# Reshaping a nanobody against an S4 domain protein

A surface that mixes greasy side chains with lysines poses an awkward chemical problem. A binder has to shield the hydrophobic groups from water without stranding the charges beside them. Our target, an RNA-binding S4 domain-containing protein from Pseudomonadota, offers such a site, and our binder is a 117-residue nanobody. All structures and binding outcomes here are computed predictions, not measurements.

Target sequence: MAVHTFPLNADFIELHALLKVLGLAPSGGAAKTLVAEGQVRVDGEVETRKARKLRAGQVVHVGGEEIRVVGADGEAQV

Starting nanobody: QVQLVESGGGLVQSGDSLRLSCTASGRSIINMDLGWYRQAPGKRRELVADIDEDGKTDYADSVKGRFTISRDNTKDTVYLQMNSLKPEDTAVYYCNALDLIEKAQYWGKGTQVTVSS

Numbering runs sequentially along each chain rather than following an antibody scheme. Residues belong to the nanobody unless marked as the target's, and CDR1 to CDR3 are its variable loops.

## Trial 1: D33E, K103L, A104F

D33 in CDR1 forms a salt bridge with target K20. In CDR3, K103 rests against target L22, and A104 grazes target F6 and V21. Is the D33E, K103L, A104F variant predicted to bind more tightly than the starting design?

Prediction: No; binding is far weaker. The model cannot place the variant reliably. Phenylalanine may be too bulky at 104, but the three effects cannot be separated.

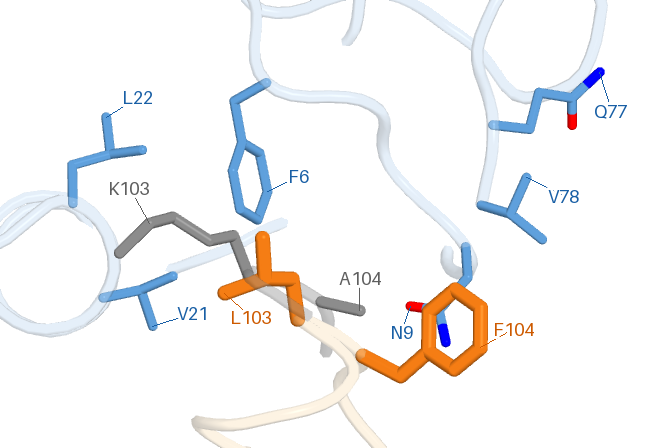
K103L and A104F near target F6, V21 and L22, with old side chains gray, new ones orange and target residues blue. These views use one predicted model apiece and draw its polar contacts as dashes; the text counts only contacts that most of the models share.

## Trial 2: E53D

E53 in CDR2 also pairs with target K20. If E53D shortens it, would you expect a stronger or weaker binder?

Prediction: Neither; comparable to before. Aspartate keeps the salt bridge, suggesting that either acid can reach the lysine. E53 stays.

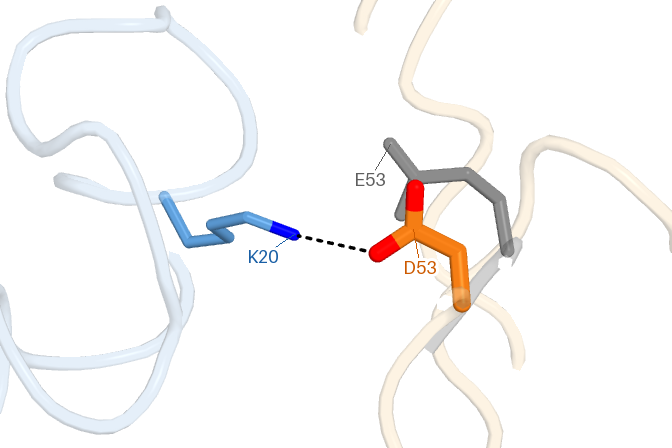
E53D beside target K20.

## Trial 3: D33E, A104S, Q105L

Q105 in CDR3 lies against target I13 and hydrogen bonds to the backbone of target F12, while its own backbone bonds to target N9. Would Q105L, with D33E at the salt bridge and A104S next door, hurt the modelled grip?

Prediction: Yes, it would weaken binding sharply. No dependable binding arrangement emerges. Leucine cannot make glutamine's side-chain hydrogen bond, which is one plausible cause.

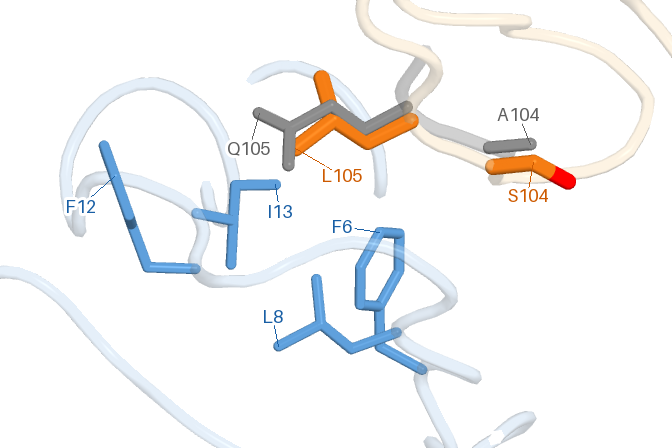
Q105L and A104S near target F6, L8, F12 and I13.

## Trial 4: D33L, L98F, L100K

In CDR3, L98 covers target A17 and V21, and L100 also meets that valine. D33 still pairs with target K20. True or false: D33L, L98F and L100K would boost predicted affinity.

Prediction: False; affinity drops steeply. The complex becomes uncertain. Removing an acid and adding a lysine near target K20 may be unfavorable, as may enlarging L98.

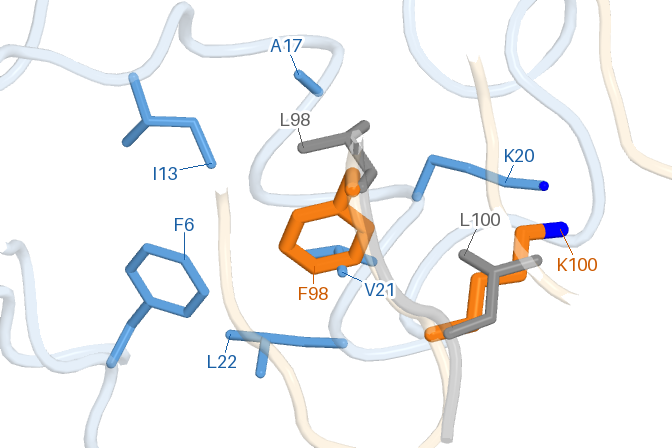
L98F and L100K, laid onto the earlier design's pose, near target A17, K20 and V21.

## Trial 5: L100K, Q105Y

L100 contacts target V21, while Q105 engages target N9, F12 and I13. What do L100K and Q105Y do to computed affinity?

Prediction: They lower it greatly. Without a trustworthy pose we can only infer why: lysine brings charge to a hydrophobic contact, and tyrosine probably cannot copy glutamine's bonding geometry.

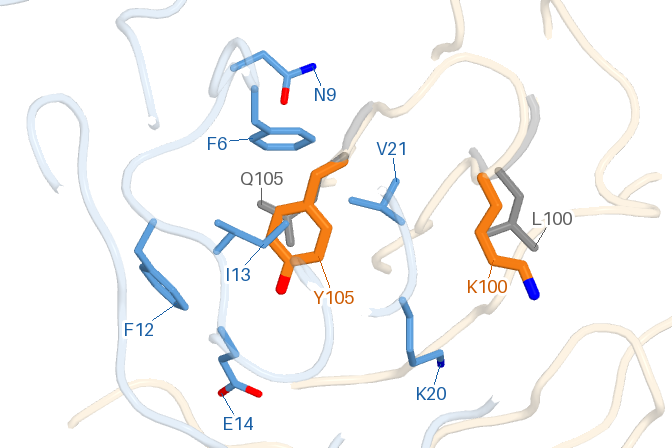
Q105Y and L100K near target F12, I13, K20 and V21.

## Trial 6: L98W, D99Y, Q105L

L98 sits on target A17 and V21, D99 skims the same valine, and Q105 bonds to the target backbone. Should we expect L98W, D99Y and Q105L to be a downgrade?

Prediction: Yes, a large downgrade. The model finds no convincing fit. Two new aromatics may crowd the interface just as the glutamine's hydrogen bond disappears.

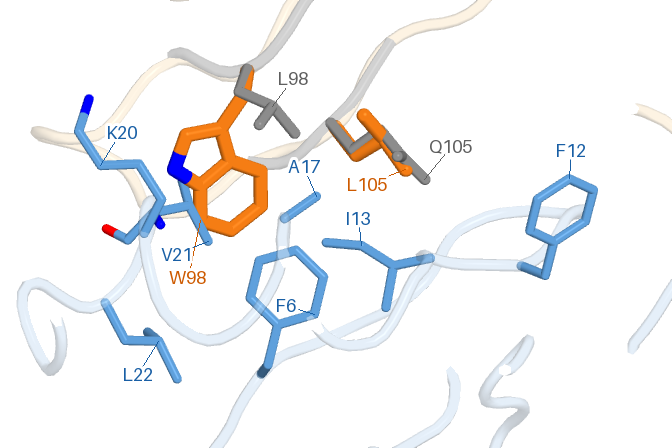
Q105L and L98W, laid onto the earlier design's pose, near target F12, I13, A17 and V21.

## Trial 7: D33E, I101S

We are still working from the starting design, where D33 bridges to target K20 and I101 in CDR3 has no consistent target contact. Is the D33E, I101S variant predicted to bind more tightly?

Prediction: Yes, it binds more tightly and becomes the best design so far. E33 leans against target K20 in place of the salt bridge, and S101 finds no steady partner. These contacts do not explain the gain, and neither substitution can claim it alone. D33E is tolerated here, which casts suspicion on its companions in trials 1 and 3.

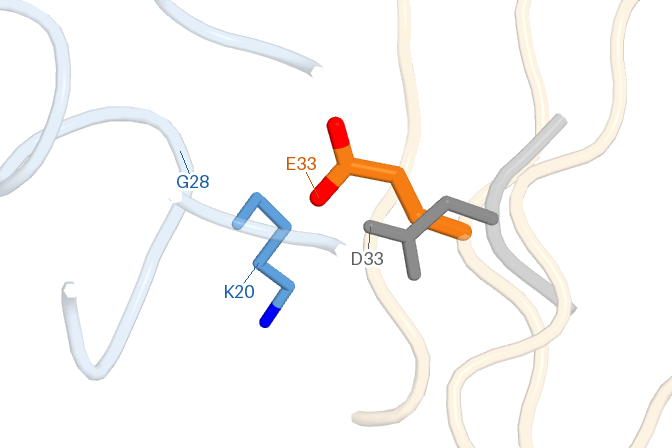
D33E near target K20 and G28.

## Trial 8: L98H, D99T

L98 faces target A17 and V21, and D99 lies at the fringe of that contact. With L98H and D99T, would you expect a stronger or weaker binder?

Prediction: Much weaker. The variant has no reliable placement. A polar histidine ring may suit this nonpolar patch poorly, though D99T could contribute.

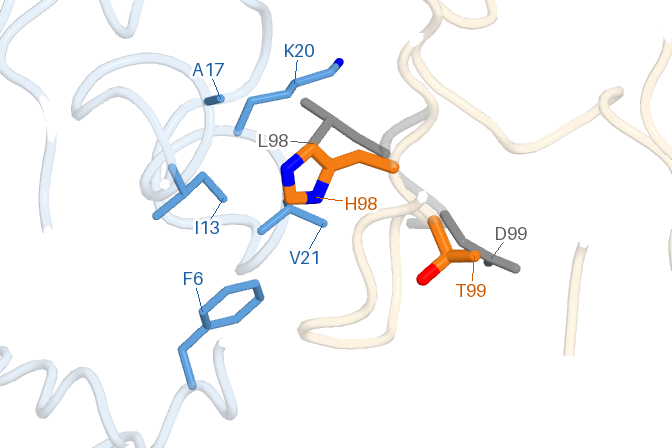
L98H and D99T, laid onto the earlier design's pose, near target I13, A17 and V21.

## Trial 9: L98I, Q105F

L98 touches target A17 and V21, and Q105 holds the backbone of target F12 beside target I13. Would L98I and Q105F hurt the modelled grip?

Prediction: Yes, they would weaken binding severely. The pose is again unresolved. Phenylalanine lacks glutamine's amide, and isoleucine, although as greasy as leucine, branches closer to the backbone and may fit differently.

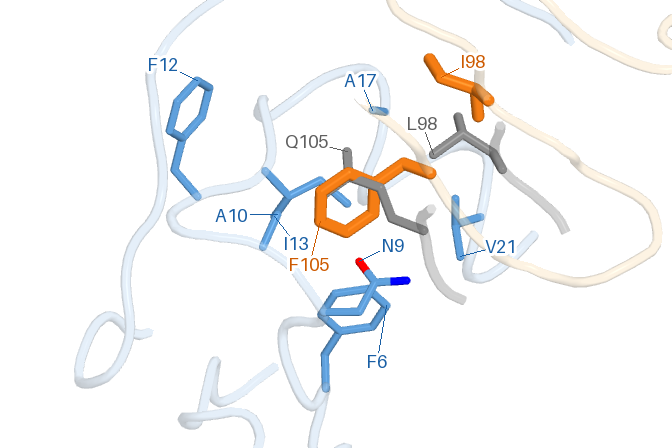
Q105F and L98I near target F12, I13, A17 and V21.

## Trial 10: E33L, D52L, E53Y

Three acids surround target K20: E33 lies against it, D52 in CDR2 brushes it, and E53 forms a salt bridge. True or false: E33L, D52L and E53Y would boost predicted affinity.

Prediction: False; affinity falls a long way. L33 meets target A17 and K20, L52 grazes target K20 and P26, and Y53 has no steady contact. The nanobody shifts: D50 and D58 lose their salt bridges to target K32, and D50 pairs with target K20 instead. The new contacts apparently cannot repay the disrupted charge network.

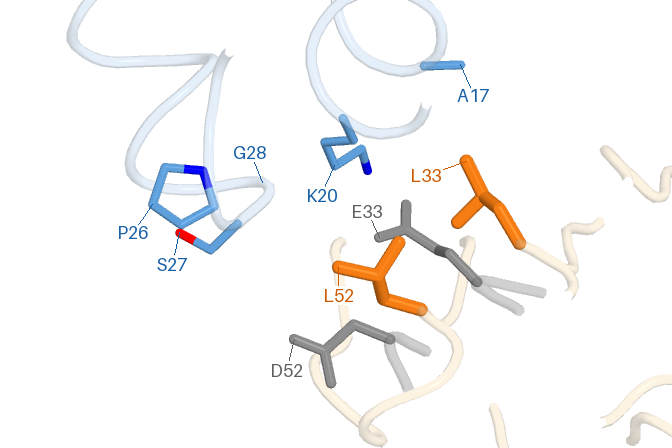
E33L and D52L near target A17, K20 and P26.

## Trial 11: E33H, D52L, Q105Y

E33 and D52 adjoin target K20, while Q105 engages target F12 and I13. What do E33H, D52L and Q105Y do to computed affinity?

Prediction: They lower it drastically. No credible complex emerges. Every variant replacing Q105 has fared badly, implicating its hydrogen bond, although other substitutions always come along.

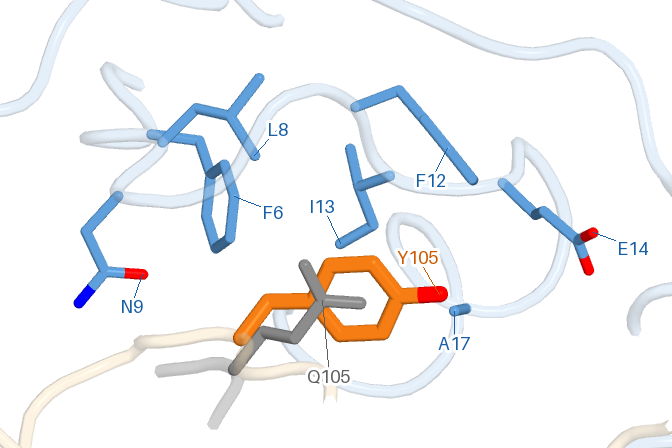
Q105Y near target N9, F12 and I13.

## Trial 12: E102R

E102 in CDR3 makes no lasting contact with the target. Should we expect the charge reversal E102R to be a downgrade from the best design so far?

Prediction: No, essentially a lateral move. R102 finds no partner either, which probably explains the indifference. E102 stays.

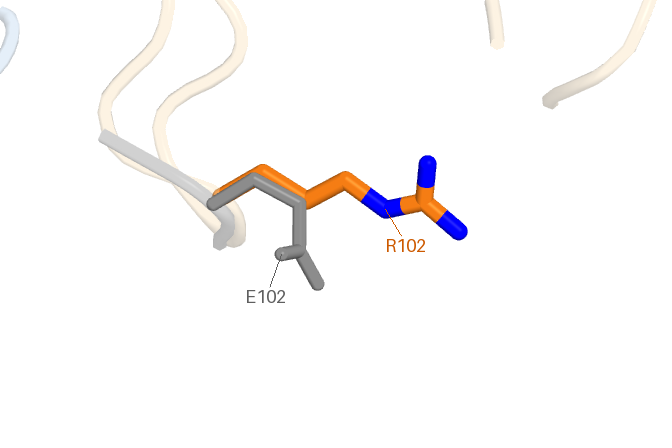
E102R, with no target residue close enough to draw.

## Trial 13: D52Q

D52 makes only glancing contact with target K20. Is the longer, neutral side chain of D52Q predicted to give tighter binding than the best design so far?

Prediction: No; binding is weaker. Q52 hydrogen bonds to target K20 and the backbone of target G28, so contacts alone do not explain the loss. Perhaps a negative charge here is worth more among the target's lysines. D52 stays.

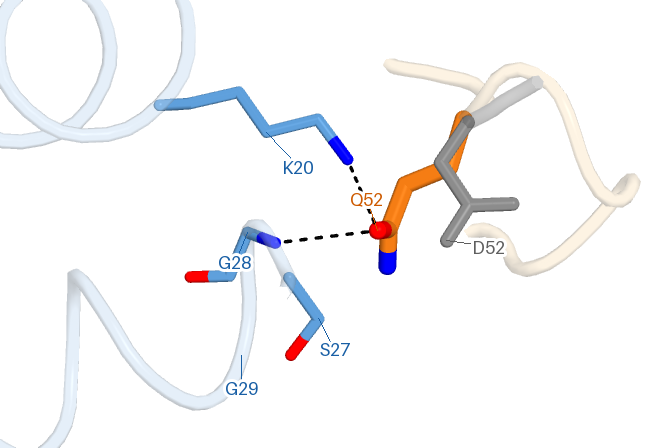
D52Q near target K20, S27, G28 and G29.

## Trial 14: D54H, K56G, K103I

D54 and K56 in CDR2 have no steady target contacts, while K103 rests on target L22. With D54H, K56G and K103I, would you expect a stronger or weaker binder?

Prediction: Stronger, and all three substitutions are carried forward. I103 nestles against target F6 as well as L22, and H54 just reaches target P26. Elsewhere, D52 gains a hydrogen bond to the backbone of target G28, while D58 lies along target K32 and pairs with target K50. Isoleucine plausibly suits the hydrophobic patch better than lysine, but the CDR2 changes may matter as much.

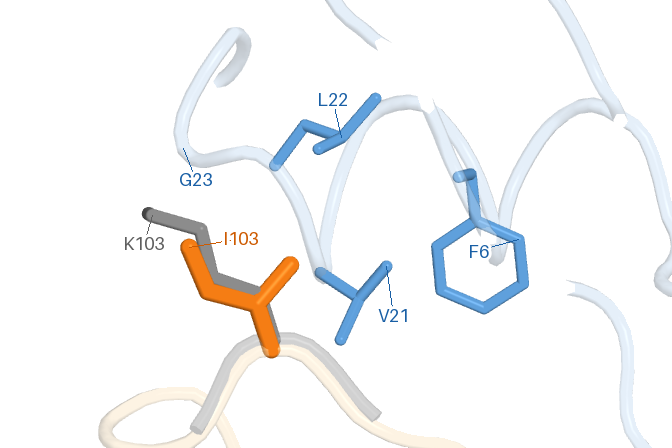
K103I near target F6, V21 and L22.

## Trial 15: E33Q

In the best design so far, E33 only skims target H16, K20 and G28. Would E33Q, which keeps the size but removes the charge, hurt the modelled grip?

Prediction: No, it would improve it, and Q33 is kept. Glutamine settles against target K20. With E53 supplying that lysine's salt bridge, a neutral amide may be cheaper to tuck in than another acid.

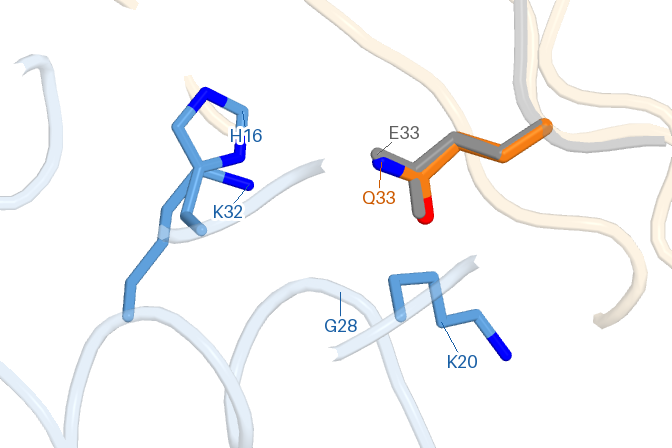
E33Q near target H16, K20, G28 and K32.

## Trial 16: L98Q, I103E

L98 covers target A17 and V21, and I103 covers target F6 and L22. True or false: L98Q and I103E would boost predicted affinity.

Prediction: False; affinity plunges, and neither is kept. The model cannot settle on a complex, probably because polar groups now face two hydrophobic patches.

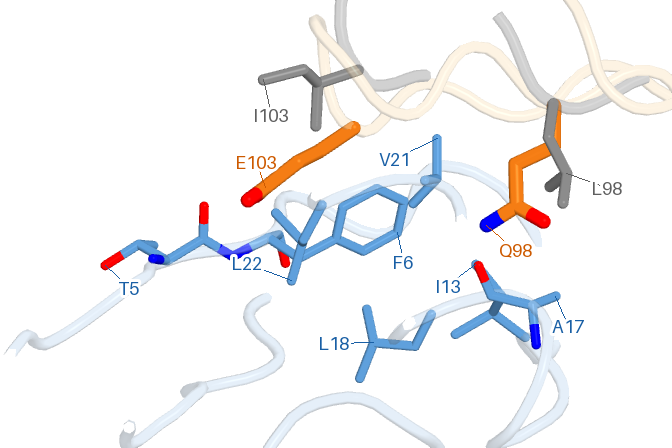
L98Q and I103E, laid onto the earlier design's pose, near target F6, A17, V21 and L22.

## The resulting design

The overall best comes from trial 15. It carries D33Q, D54H, K56G, I101S and K103I relative to the start, and is predicted to bind far better, with a confidently modelled interface.

Final sequence: QVQLVESGGGLVQSGDSLRLSCTASGRSIINMQLGWYRQAPGKRRELVADIDEHGGTDYADSVKGRFTISRDNTKDTVYLQMNSLKPEDTAVYYCNALDLSEIAQYWGKGTQVTVSS

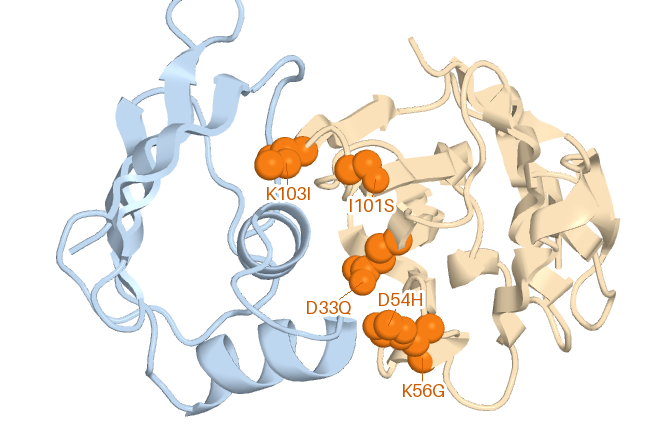
The final complex, with the target pale blue, the binder pale orange and side chains that differ from the start as orange spheres.

## What this target wants

The predictions favor aliphatic CDR3 side chains over the target's hydrophobic surface: L98 on target A17 and V21, L100 on target K20 and V21, and I103 on target F6 and L22. They also favor glutamine at 105, bonded to the backbone of target F12. Framework residues Y37, R45 and W107, never varied, complete this face around target F12 and E14.

Around the lysines, the predictions favor acids in CDR2: D50 for target K32, E53 (or aspartate) for target K20, D58 for target K50, and D52 by the backbone of target G28. Position 33 does better with neutral glutamine than with glutamate.

The changes to avoid, on these predictions, are stripping away those CDR2 acids, replacing L98 or Q105, and putting lysine at 100 or glutamate at 103. Most of these warnings come from combined substitutions, so the blame on any single position remains an inference.